The starting design was an 86-residue helical minibinder directed against a STAS/SEC14 domain-containing protein from Methylococcaceae. Its first helix lay between two stretches of the target, one rich in acidic side chains and the other largely hydrophobic. Its second helix met the hydrophobic stretch and the adjoining loop, while its fourth touched the acidic side.

The target sequence was: MSAKIISTTDGIVTIKITGLFTYPDQLALQNATIDLIPQQGKISVLSIYEDFQGWSKDDRWEDVSFQEKSDPYIKKMAIVGEEKWRELALMSVGAGFRGFPVAYFQTAELDKAKAWLMSE

The starting sequence was: QEDFFSGGLMKLIFAFFRSFASSIQNKPDSTKQEALKAYRIIQKSYRNGRRAVRRYFLKMAELFPDKQFSEKAKKIVKKILKFLAQ

Folding the sequences together gives this model.
């Protein structure tokens, strides 16, 4: 599994994606988080891209039906990764077209990302 | 007027670019930069009004070879343009 939840504390769901992000990985993350959303009210999301190699080829990436249901429960989203992925990663999560702010931080800025997620 | 930029339109734009990011990630840098430039323009145009968004989606569709888009992606673009046509 190249994607997993590594923390759910302080209203932040922290996800680590290692290597290639596949659509089955996306489905597994959705299944793991589906029960957390009703329990915690609004949550923030932190996605850490470790040794990121991009997205697998899959026609299902356009299916955002889960995100449409989950978006009202998301306060903020931060992505942490290498600079070369910044713009594609922001595009892949629909930054600017979600009901919450999305920001990208470099790998060395993990603490800055966490602080941004905790701010109002 | 701003009701036409409802969650339905935002969802369609998100769905298009989520699929698009994966499809262009291995393209030459010039192609990726054009796509990213179009993304930023559409984000700005979305705030400025429907006609600006429609114009840039029409331009985006014309800039890439027909075979670069899946049939599902082409259908999403048609839905976006229909939303914007009144």
């Amino acid at each position: 599994m190249s994607a997993k939840i590594i923390s759910t504390t302080d209203g932040i769901v922290t996800i680590k994606i290692t290597g290639l992000f596949t659509y089955p990985d996306q489905l597994a993350l959705q299944n793991a988080t589906i029960d957390l959303i009703p329990q915690q009210g609004k949550i923030s999301v932190l996605s850490i891209y470790e040794d990121f190699q991009g997205w697998s080829k899959d026609d299902r990436w356009e299916d955002v039906s889960f995100q449409e249901k989950s978006d009202p429960y998301i306060k903020k989203m931060a992505i942490v990764g290498e600079e070369k992925w910044r713009e594609l990663a922001l595009m892949s999560v629909g930054a600017g077209f979600r009901g919450f702010p999305v920001a990208y931080f470099q790998t060395a800025e993990l603490d800055k990302a966490k602080a941004w997620l905790m701010s109002e | 007027q701003e009701d036409f930029f409802s969650g339905g339109l935002m969802k369609l734009i998100f769905a298009f670019f989520r699929s698009f990011a994966s499809s262009i990630q291995n393209k030459p840098d010039s192609t990726k930069q054009e796509a990213l430039k179009a993304y930023r323009i559409i984000q700005k145009s979305y705030r400025n009004g429907r006609r600006a968004v429609r114009r840039y989606f029409l331009k985006m569709a014309e800039l890439f070879p027909d075979k670069q888009f899946s049939e599902k992606a082409k259908k999403i673009v048609k839905k976006i343009l229909k939303f914007l046509a009144q």

All structures, and all gains, losses and ties in binding, were computed rather than measured. Every mutation was in the binder, and each mutant was made from the running best.

The first mutant combined Ala15 to Ser, Leu36 to Ile and Glu71 to Lys. Ala15 had rested against target Glu62 and Val64, Leu36 against target Glu87 and Met91, and Glu71 had no stable partner. In silico, affinity rose, and the mutant became the running best. Ser15 hydrogen-bonded to the Glu62 backbone, Ile36 kept only Glu87, and binder Tyr39 gained a bond to the backbone of target Leu90. The added hydrogen bonds may have helped, though no mutation was tested alone.

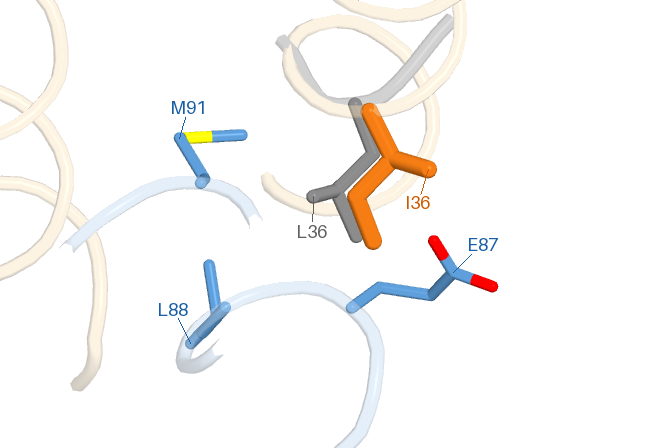
Leu36 to Ile beside target Glu87, Leu88 and Met91, with the old side chain gray, the new one orange and the target blue. These views use one predicted model apiece and draw its polar contacts as dashes; the description keeps to bonds found in a majority of the models.

Next came Arg18 to His, Gln25 to Leu and Arg40 to Lys. Arg18 had bonded to target Gln26 and the Ser92 backbone, Gln25 to the backbone of target Trp55, and Arg40 had paired with target Glu87. The predicted outcome was a loss of binding. His18 and Lys40 preserved those polar links, but leucine has no side-chain amide to bond with Trp55, a plausible cost.

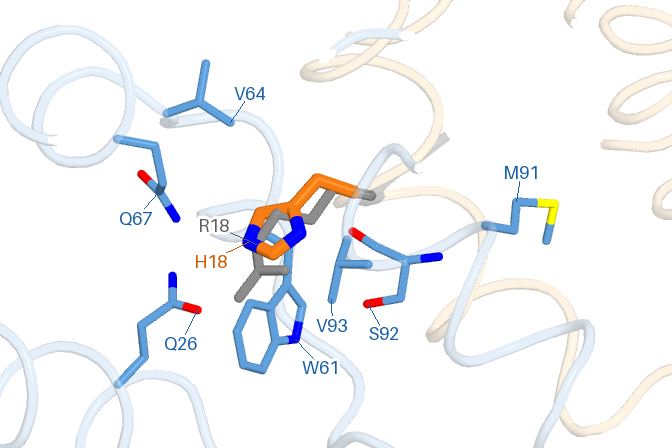
Arg18 to His near target Gln26, Trp61 and Ser92.

Phe14 to Met was joined by Ser22 to Met and Ile24 to Leu. Phe14 had nestled among target Val64, Gln67, Val93, Gly94 and Arg98; Ser22 had touched target Trp55, and Ile24 target Leu88. Against the running best, this mutant was predicted to bind worse. Met22 added target Trp61 and Leu24 kept Leu88, but Met14 reached only Val64 and Arg98, perhaps filling the site less well than a ring.

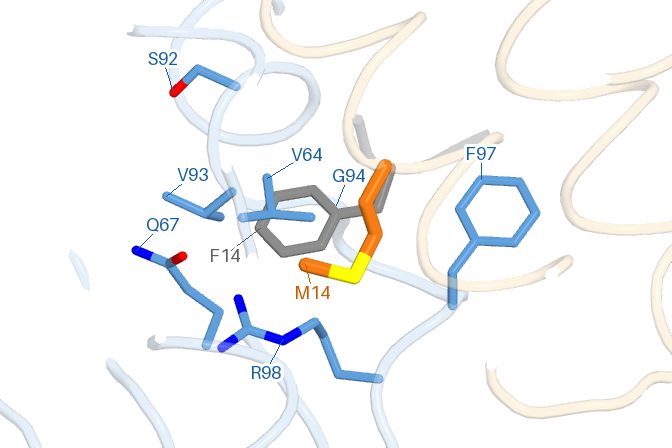
Phe14 to Met among target Val64, Gln67, Val93 and Arg98.

Phe17 to Ile, Arg18 to Lys and Tyr46 to Lys altered residues that had lain against target Met91, Trp61 and Ser92, and Phe97, respectively. Modelled binding deteriorated sharply. Ile17 kept Met91 and reached Phe97, Lys18 traded its hydrogen bonds for one to the target Asp63 backbone, and Lys46 left the interface. Removing an aromatic neighbor of Phe97 may have contributed.

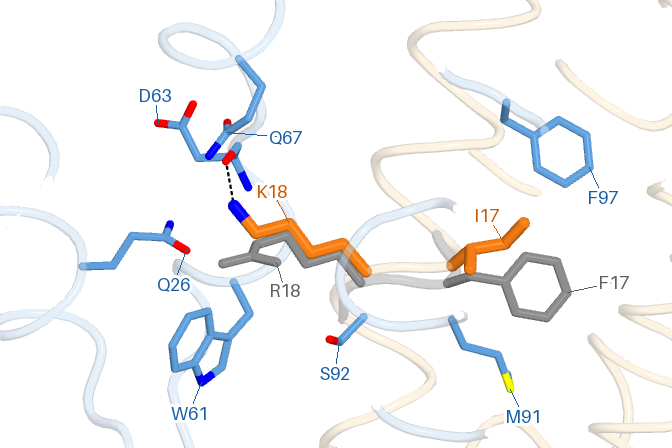
Arg18 to Lys and Phe17 to Ile near target Trp61, Asp63, Met91 and Phe97.

Another mutant carried Phe14 to Trp, Arg18 to Asp and Gln25 to Lys, spanning the first helix's contacts from target Val64 through Trp61 to Trp55. In silico, affinity fell steeply. The binder could not be placed reliably, so crowding by tryptophan and repulsion of aspartate by the acidic surface remained conjectures.

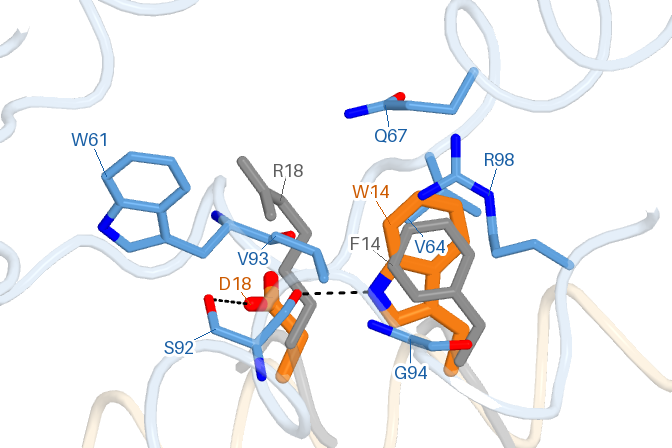
Phe14 to Trp and Arg18 to Asp near target Trp61, Val64 and Ser92.

Gln25 to Thr, Ala35 to Arg and Lys72 to Glu followed. Gln25 had bonded to target Trp55, Ala35 had grazed target Met91, and Lys72 had lain against target Asp59 and Glu62. The computed outcome was a large loss of binding. No dependable pose emerged, although a glutamate facing those carboxylates would be expected to be repelled.

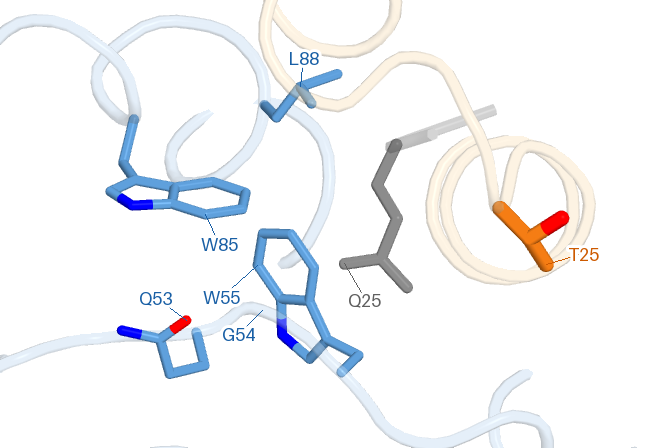
Gln25 to Thr, overlaid on the earlier design's pose, near target Gly54, Trp55 and Trp85.

Phe14 to Tyr and Ser19 to Tyr were combined with Tyr39 to Leu. Phe14 had occupied the site by target Val64, Ser19 had touched target Glu62, and Tyr39 had bonded to the backbone of target Leu90 and Ala95. Binding was predicted to be worse than in the running best. Both new tyrosines added contacts, but Leu39 retained only packing on target Met91 and Phe97, suggesting that the lost ring mattered.

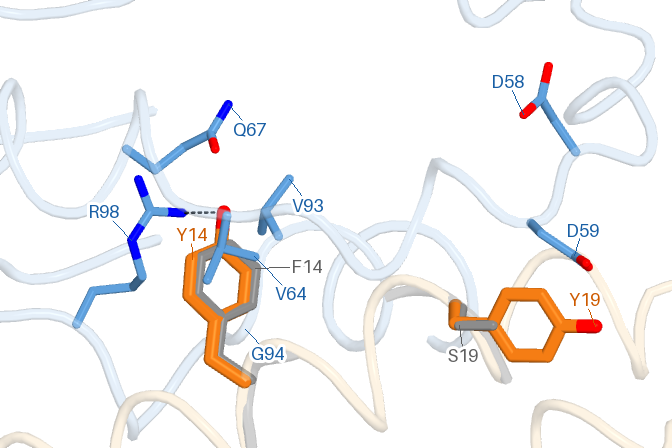
Phe14 to Tyr and Ser19 to Tyr near target Asp59, Val64 and Arg98.

Ile13 to Glu, Ser15 to Asp and Arg18 to His changed residues that had met target Phe97, the Glu62 backbone, and Gln26, Trp61 and Ser92, respectively. Predicted binding dropped far below the running best. Glu13 remained against Phe97, Asp15 lost the backbone bond and leaned on target Val64, and His18 lost Gln26. Carboxylates set against hydrophobic side chains, on an already acidic face, probably paid for shedding water.

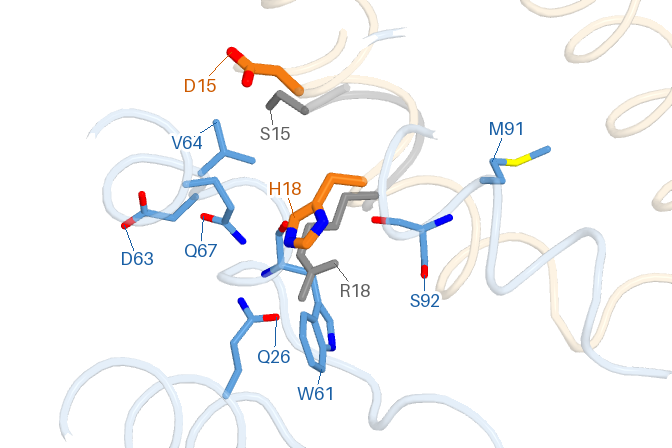
Arg18 to His and Ser15 to Asp near target Trp61, Asp63 and Val64.

Ser15 to Ala, Arg18 to Gln and Tyr39 to Phe involved side chains that had bonded to target Glu62, Gln26 and Ser92, and Leu90 and Ala95, respectively. In silico, affinity was essentially unaltered, and the running best was retained. Ala15 packed on target Val64, Gln18 bonded to target Gln67 and the Trp61 and Asp63 backbone, and Phe39 kept its hydrophobic neighbors. Neither the arginine's charge nor the tyrosine's hydroxyl appeared indispensable.

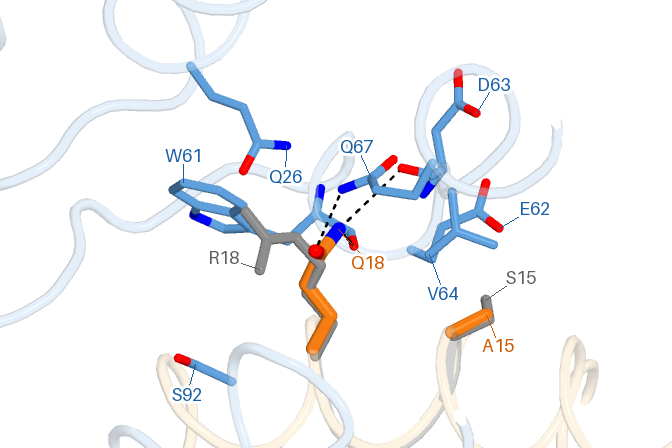
Arg18 to Gln and Ser15 to Ala near target Trp61, Glu62 and Gln67.

Phe14 to Arg was accompanied by Arg50 to Lys and Ile76 to Leu. Phe14 had packed between target Val64 and Arg98, Arg50 had no lasting contact, and Ile76 had touched target Glu62. The modelled outcome was weaker binding. Arg14 formed a salt bridge with target Glu68, but binder Lys11 lost its own, and the new charge lay near Arg98. The exchange probably did not repay the lost packing.

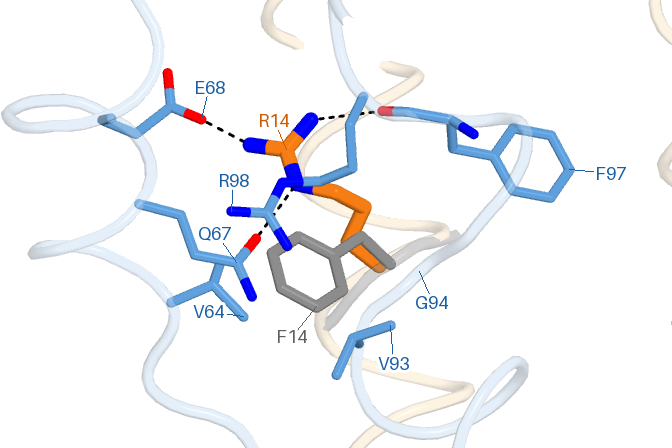
Phe14 to Arg near target Gln67, Glu68, Phe97 and Arg98.

Ile24 to Trp, Arg40 to Tyr and Gln43 to Met replaced the partners of target Leu88, Glu87 and the Ala95 backbone, respectively. The mutant was predicted to bind far worse than the running best. Trp24 found no stable contact, Tyr40 touched Glu87 without a salt bridge, and Met43 packed on target Gly96 and Phe97 without a hydrogen bond. Any of these losses could have contributed.

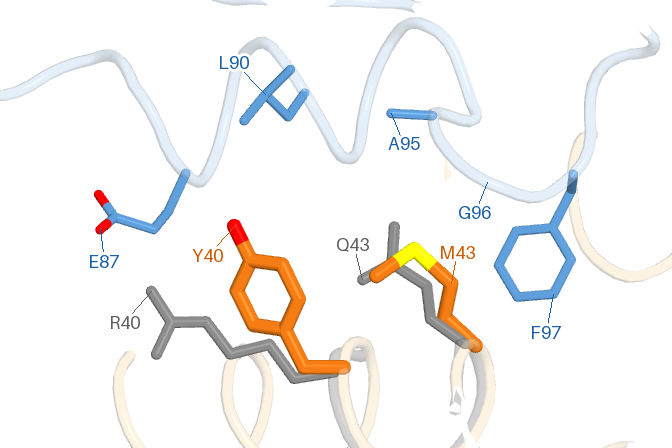
Gln43 to Met and Arg40 to Tyr near target Glu87, Ala95 and Phe97.

Ser19 to Leu, Tyr39 to Phe and Gly49 to Ser were then combined. Ser19 had touched target Glu62, Tyr39 had bonded to the target backbone while packing on Leu90, Met91 and Phe97, and Gly49 lay in a loop off the interface. Computed binding improved, and this became the running best. Leu19 extended to target Asp59, Phe39 kept the ring's packing, and binder Arg18 exchanged its bond to target Ser92 for bonds to Asp63 and Gln67. Since Phe39 had also appeared in a neutral mutant, the accompanying mutations may have mattered.

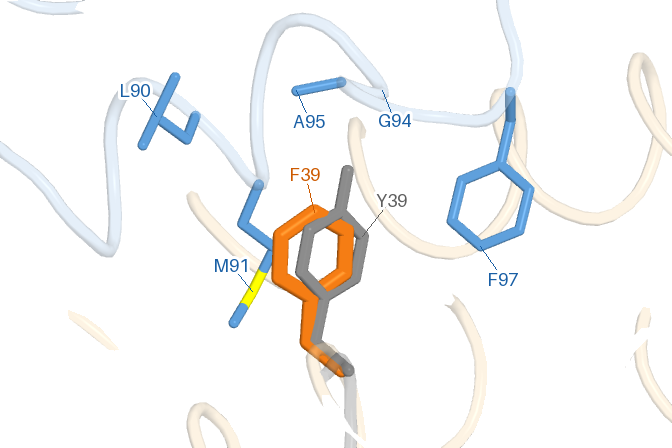
Tyr39 to Phe among target Leu90, Met91, Ala95 and Phe97.

The next mutant carried Arg18 to Lys, Leu19 to Val and Gln43 to Ser. Arg18 had bonded to target Gln26, Gln67 and Asp63, Leu19 had covered target Asp59 and Glu62, and Gln43 had bonded to the target Ala95 backbone. In silico, affinity declined. Lys18 kept the arginine's bonds, but Val19 lost Asp59 and Ser43 lost Ala95, both perhaps being too short.

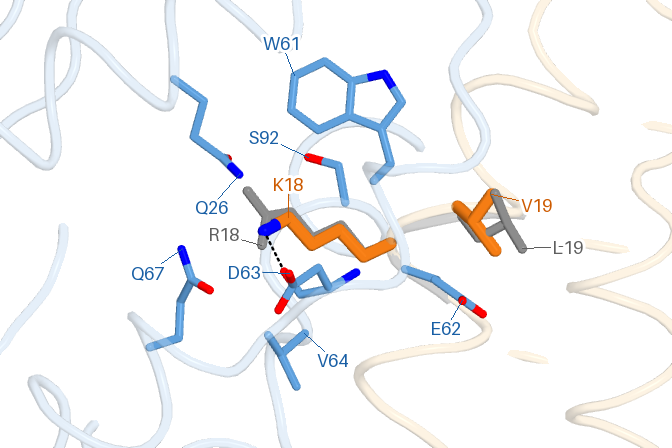
Arg18 to Lys and Leu19 to Val near target Trp61, Glu62 and Gln67.

Arg18 to Ser came with Phe20 to Leu and Ser22 to Ala. Arg18 had held its network around target Gln26 and Gln67, Phe20 had brushed target Met91, and Ser22 had touched target Trp61. The predicted outcome was a gain in binding, giving a new running best. Ser18 bonded to the Trp61 backbone, Leu20 packed on Met91 and Ala22 stayed on Trp61. Binder Ser15 gained a bond to the target Glu62 side chain, and binder Phe69 reached target Lys57. Smaller side chains may have let the helix seat better, outweighing the lost network.

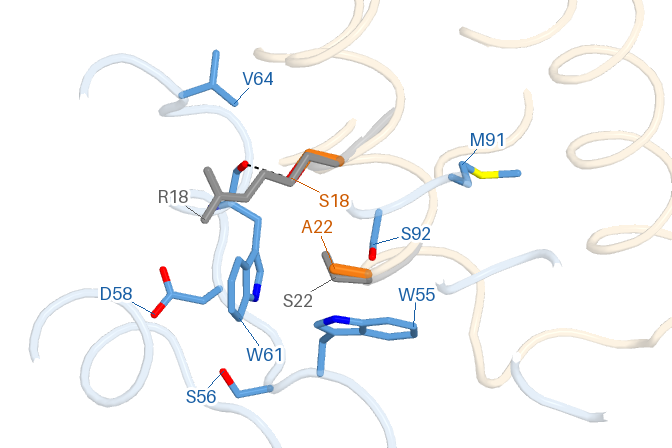
Arg18 to Ser and Ser22 to Ala near target Trp55, Trp61 and Ser92.

Phe14 to Met, Arg40 to His and Ile76 to Leu altered the ring beside target Val64, the salt bridge to target Glu87 and a glancing contact with target Glu62. Relative to the running best, predicted binding was worse. Met14 lost target Gln67, Val93 and Gly94, while His40 offered Glu87 only a hydrogen bond. Both were plausible costs.

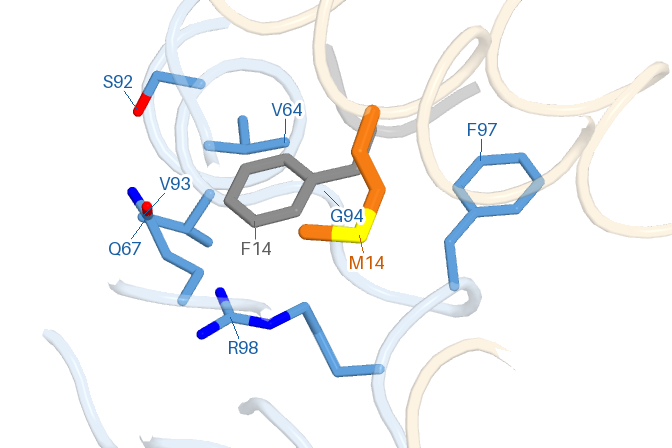
Phe14 to Met near target Val64, Val93, Phe97 and Arg98.

Ile24 to Leu, Tyr56 to Phe and Ile76 to Leu followed. Ile24 had packed on target Leu88, Tyr56 had no stable target partner, and Ile76 had skimmed target Glu62. Modelled binding deteriorated greatly. Leu24 only grazed Leu88 and Met91, and binder Ser15 lost its bond to the Glu62 side chain. These modest shifts did not explain so large a drop.

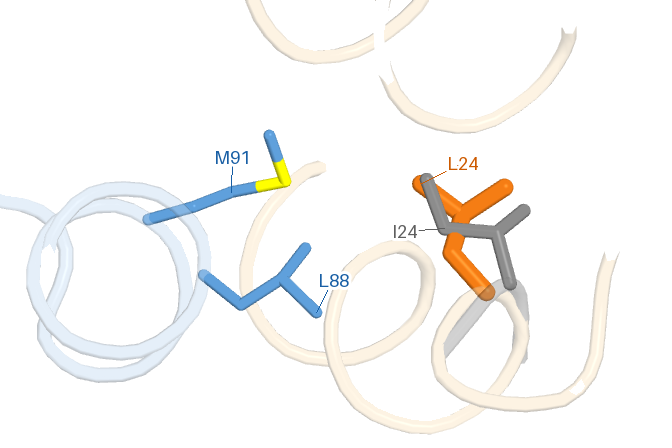
Ile24 to Leu beside target Leu88 and Met91.

Lys11 to Asn, Phe14 to Ser and Phe69 to Tyr changed the salt bridge to target Glu68, the ring beside target Val64, and the residue covering target Lys57, Asp58 and Asp59. In silico, affinity scarcely changed, and the running best stood. Asn11 bonded to Glu68, Ser14 to target Gln67, and Tyr69 to the Asp58 backbone. These bonds may have offset the lost packing, so Phe14 was evidently not indispensable.

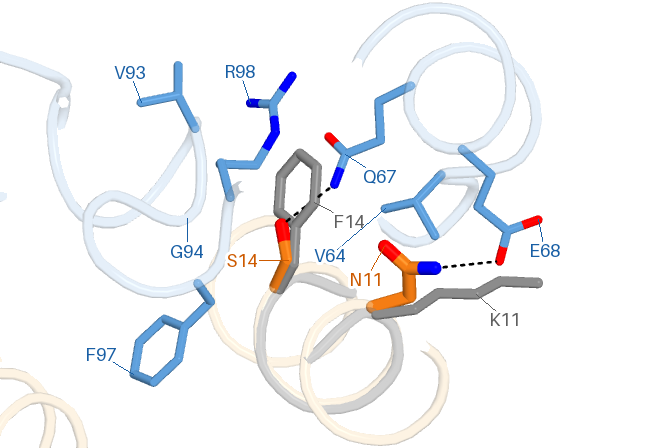
Phe14 to Ser and Lys11 to Asn near target Val64, Gln67 and Glu68.

The best design overall carried Ala15 to Ser, Arg18 to Ser, Ser19 to Leu, Phe20 to Leu, Ser22 to Ala, Leu36 to Ile, Tyr39 to Phe, Gly49 to Ser and Glu71 to Lys. It was predicted to bind far better than the starting design, with a confidently modelled interface.

Its sequence was: QEDFFSGGLMKLIFSFFSLLAASIQNKPDSTKQEAIKAFRIIQKSYRNSRRAVRRYFLKMAELFPDKQFSKKAKKIVKKILKFLAQ

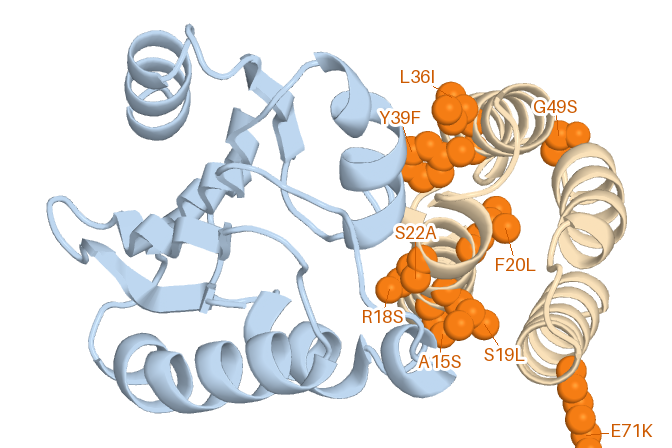
The final complex, with the target pale blue, the binder pale orange and side chains differing from the start as orange spheres.

Although mutations were never isolated, the predictions favored a binder that covered target Met91 and Phe97 with hydrophobic residues at positions 10, 13, 17 and 20 and aromatic rings at 39 and 46, with isoleucine at 24 against target Leu88. Phenylalanine suited position 14, where only serine, with accompanying mutations, held level. Facing target Trp61 and Glu62, they favored small residues at 15, 18 and 22 and leucine at 19. Glutamines at 25 and 43 secured the target backbone at Trp55 and Ala95, while Lys11, Arg40 and Lys72 paired with target Glu68, Glu87, and Asp59 and Glu62, respectively. The predictions argued against adding acidic residues at the interface, placing tryptophan at 14 or 24, and giving up either glutamine or the arginine at 40.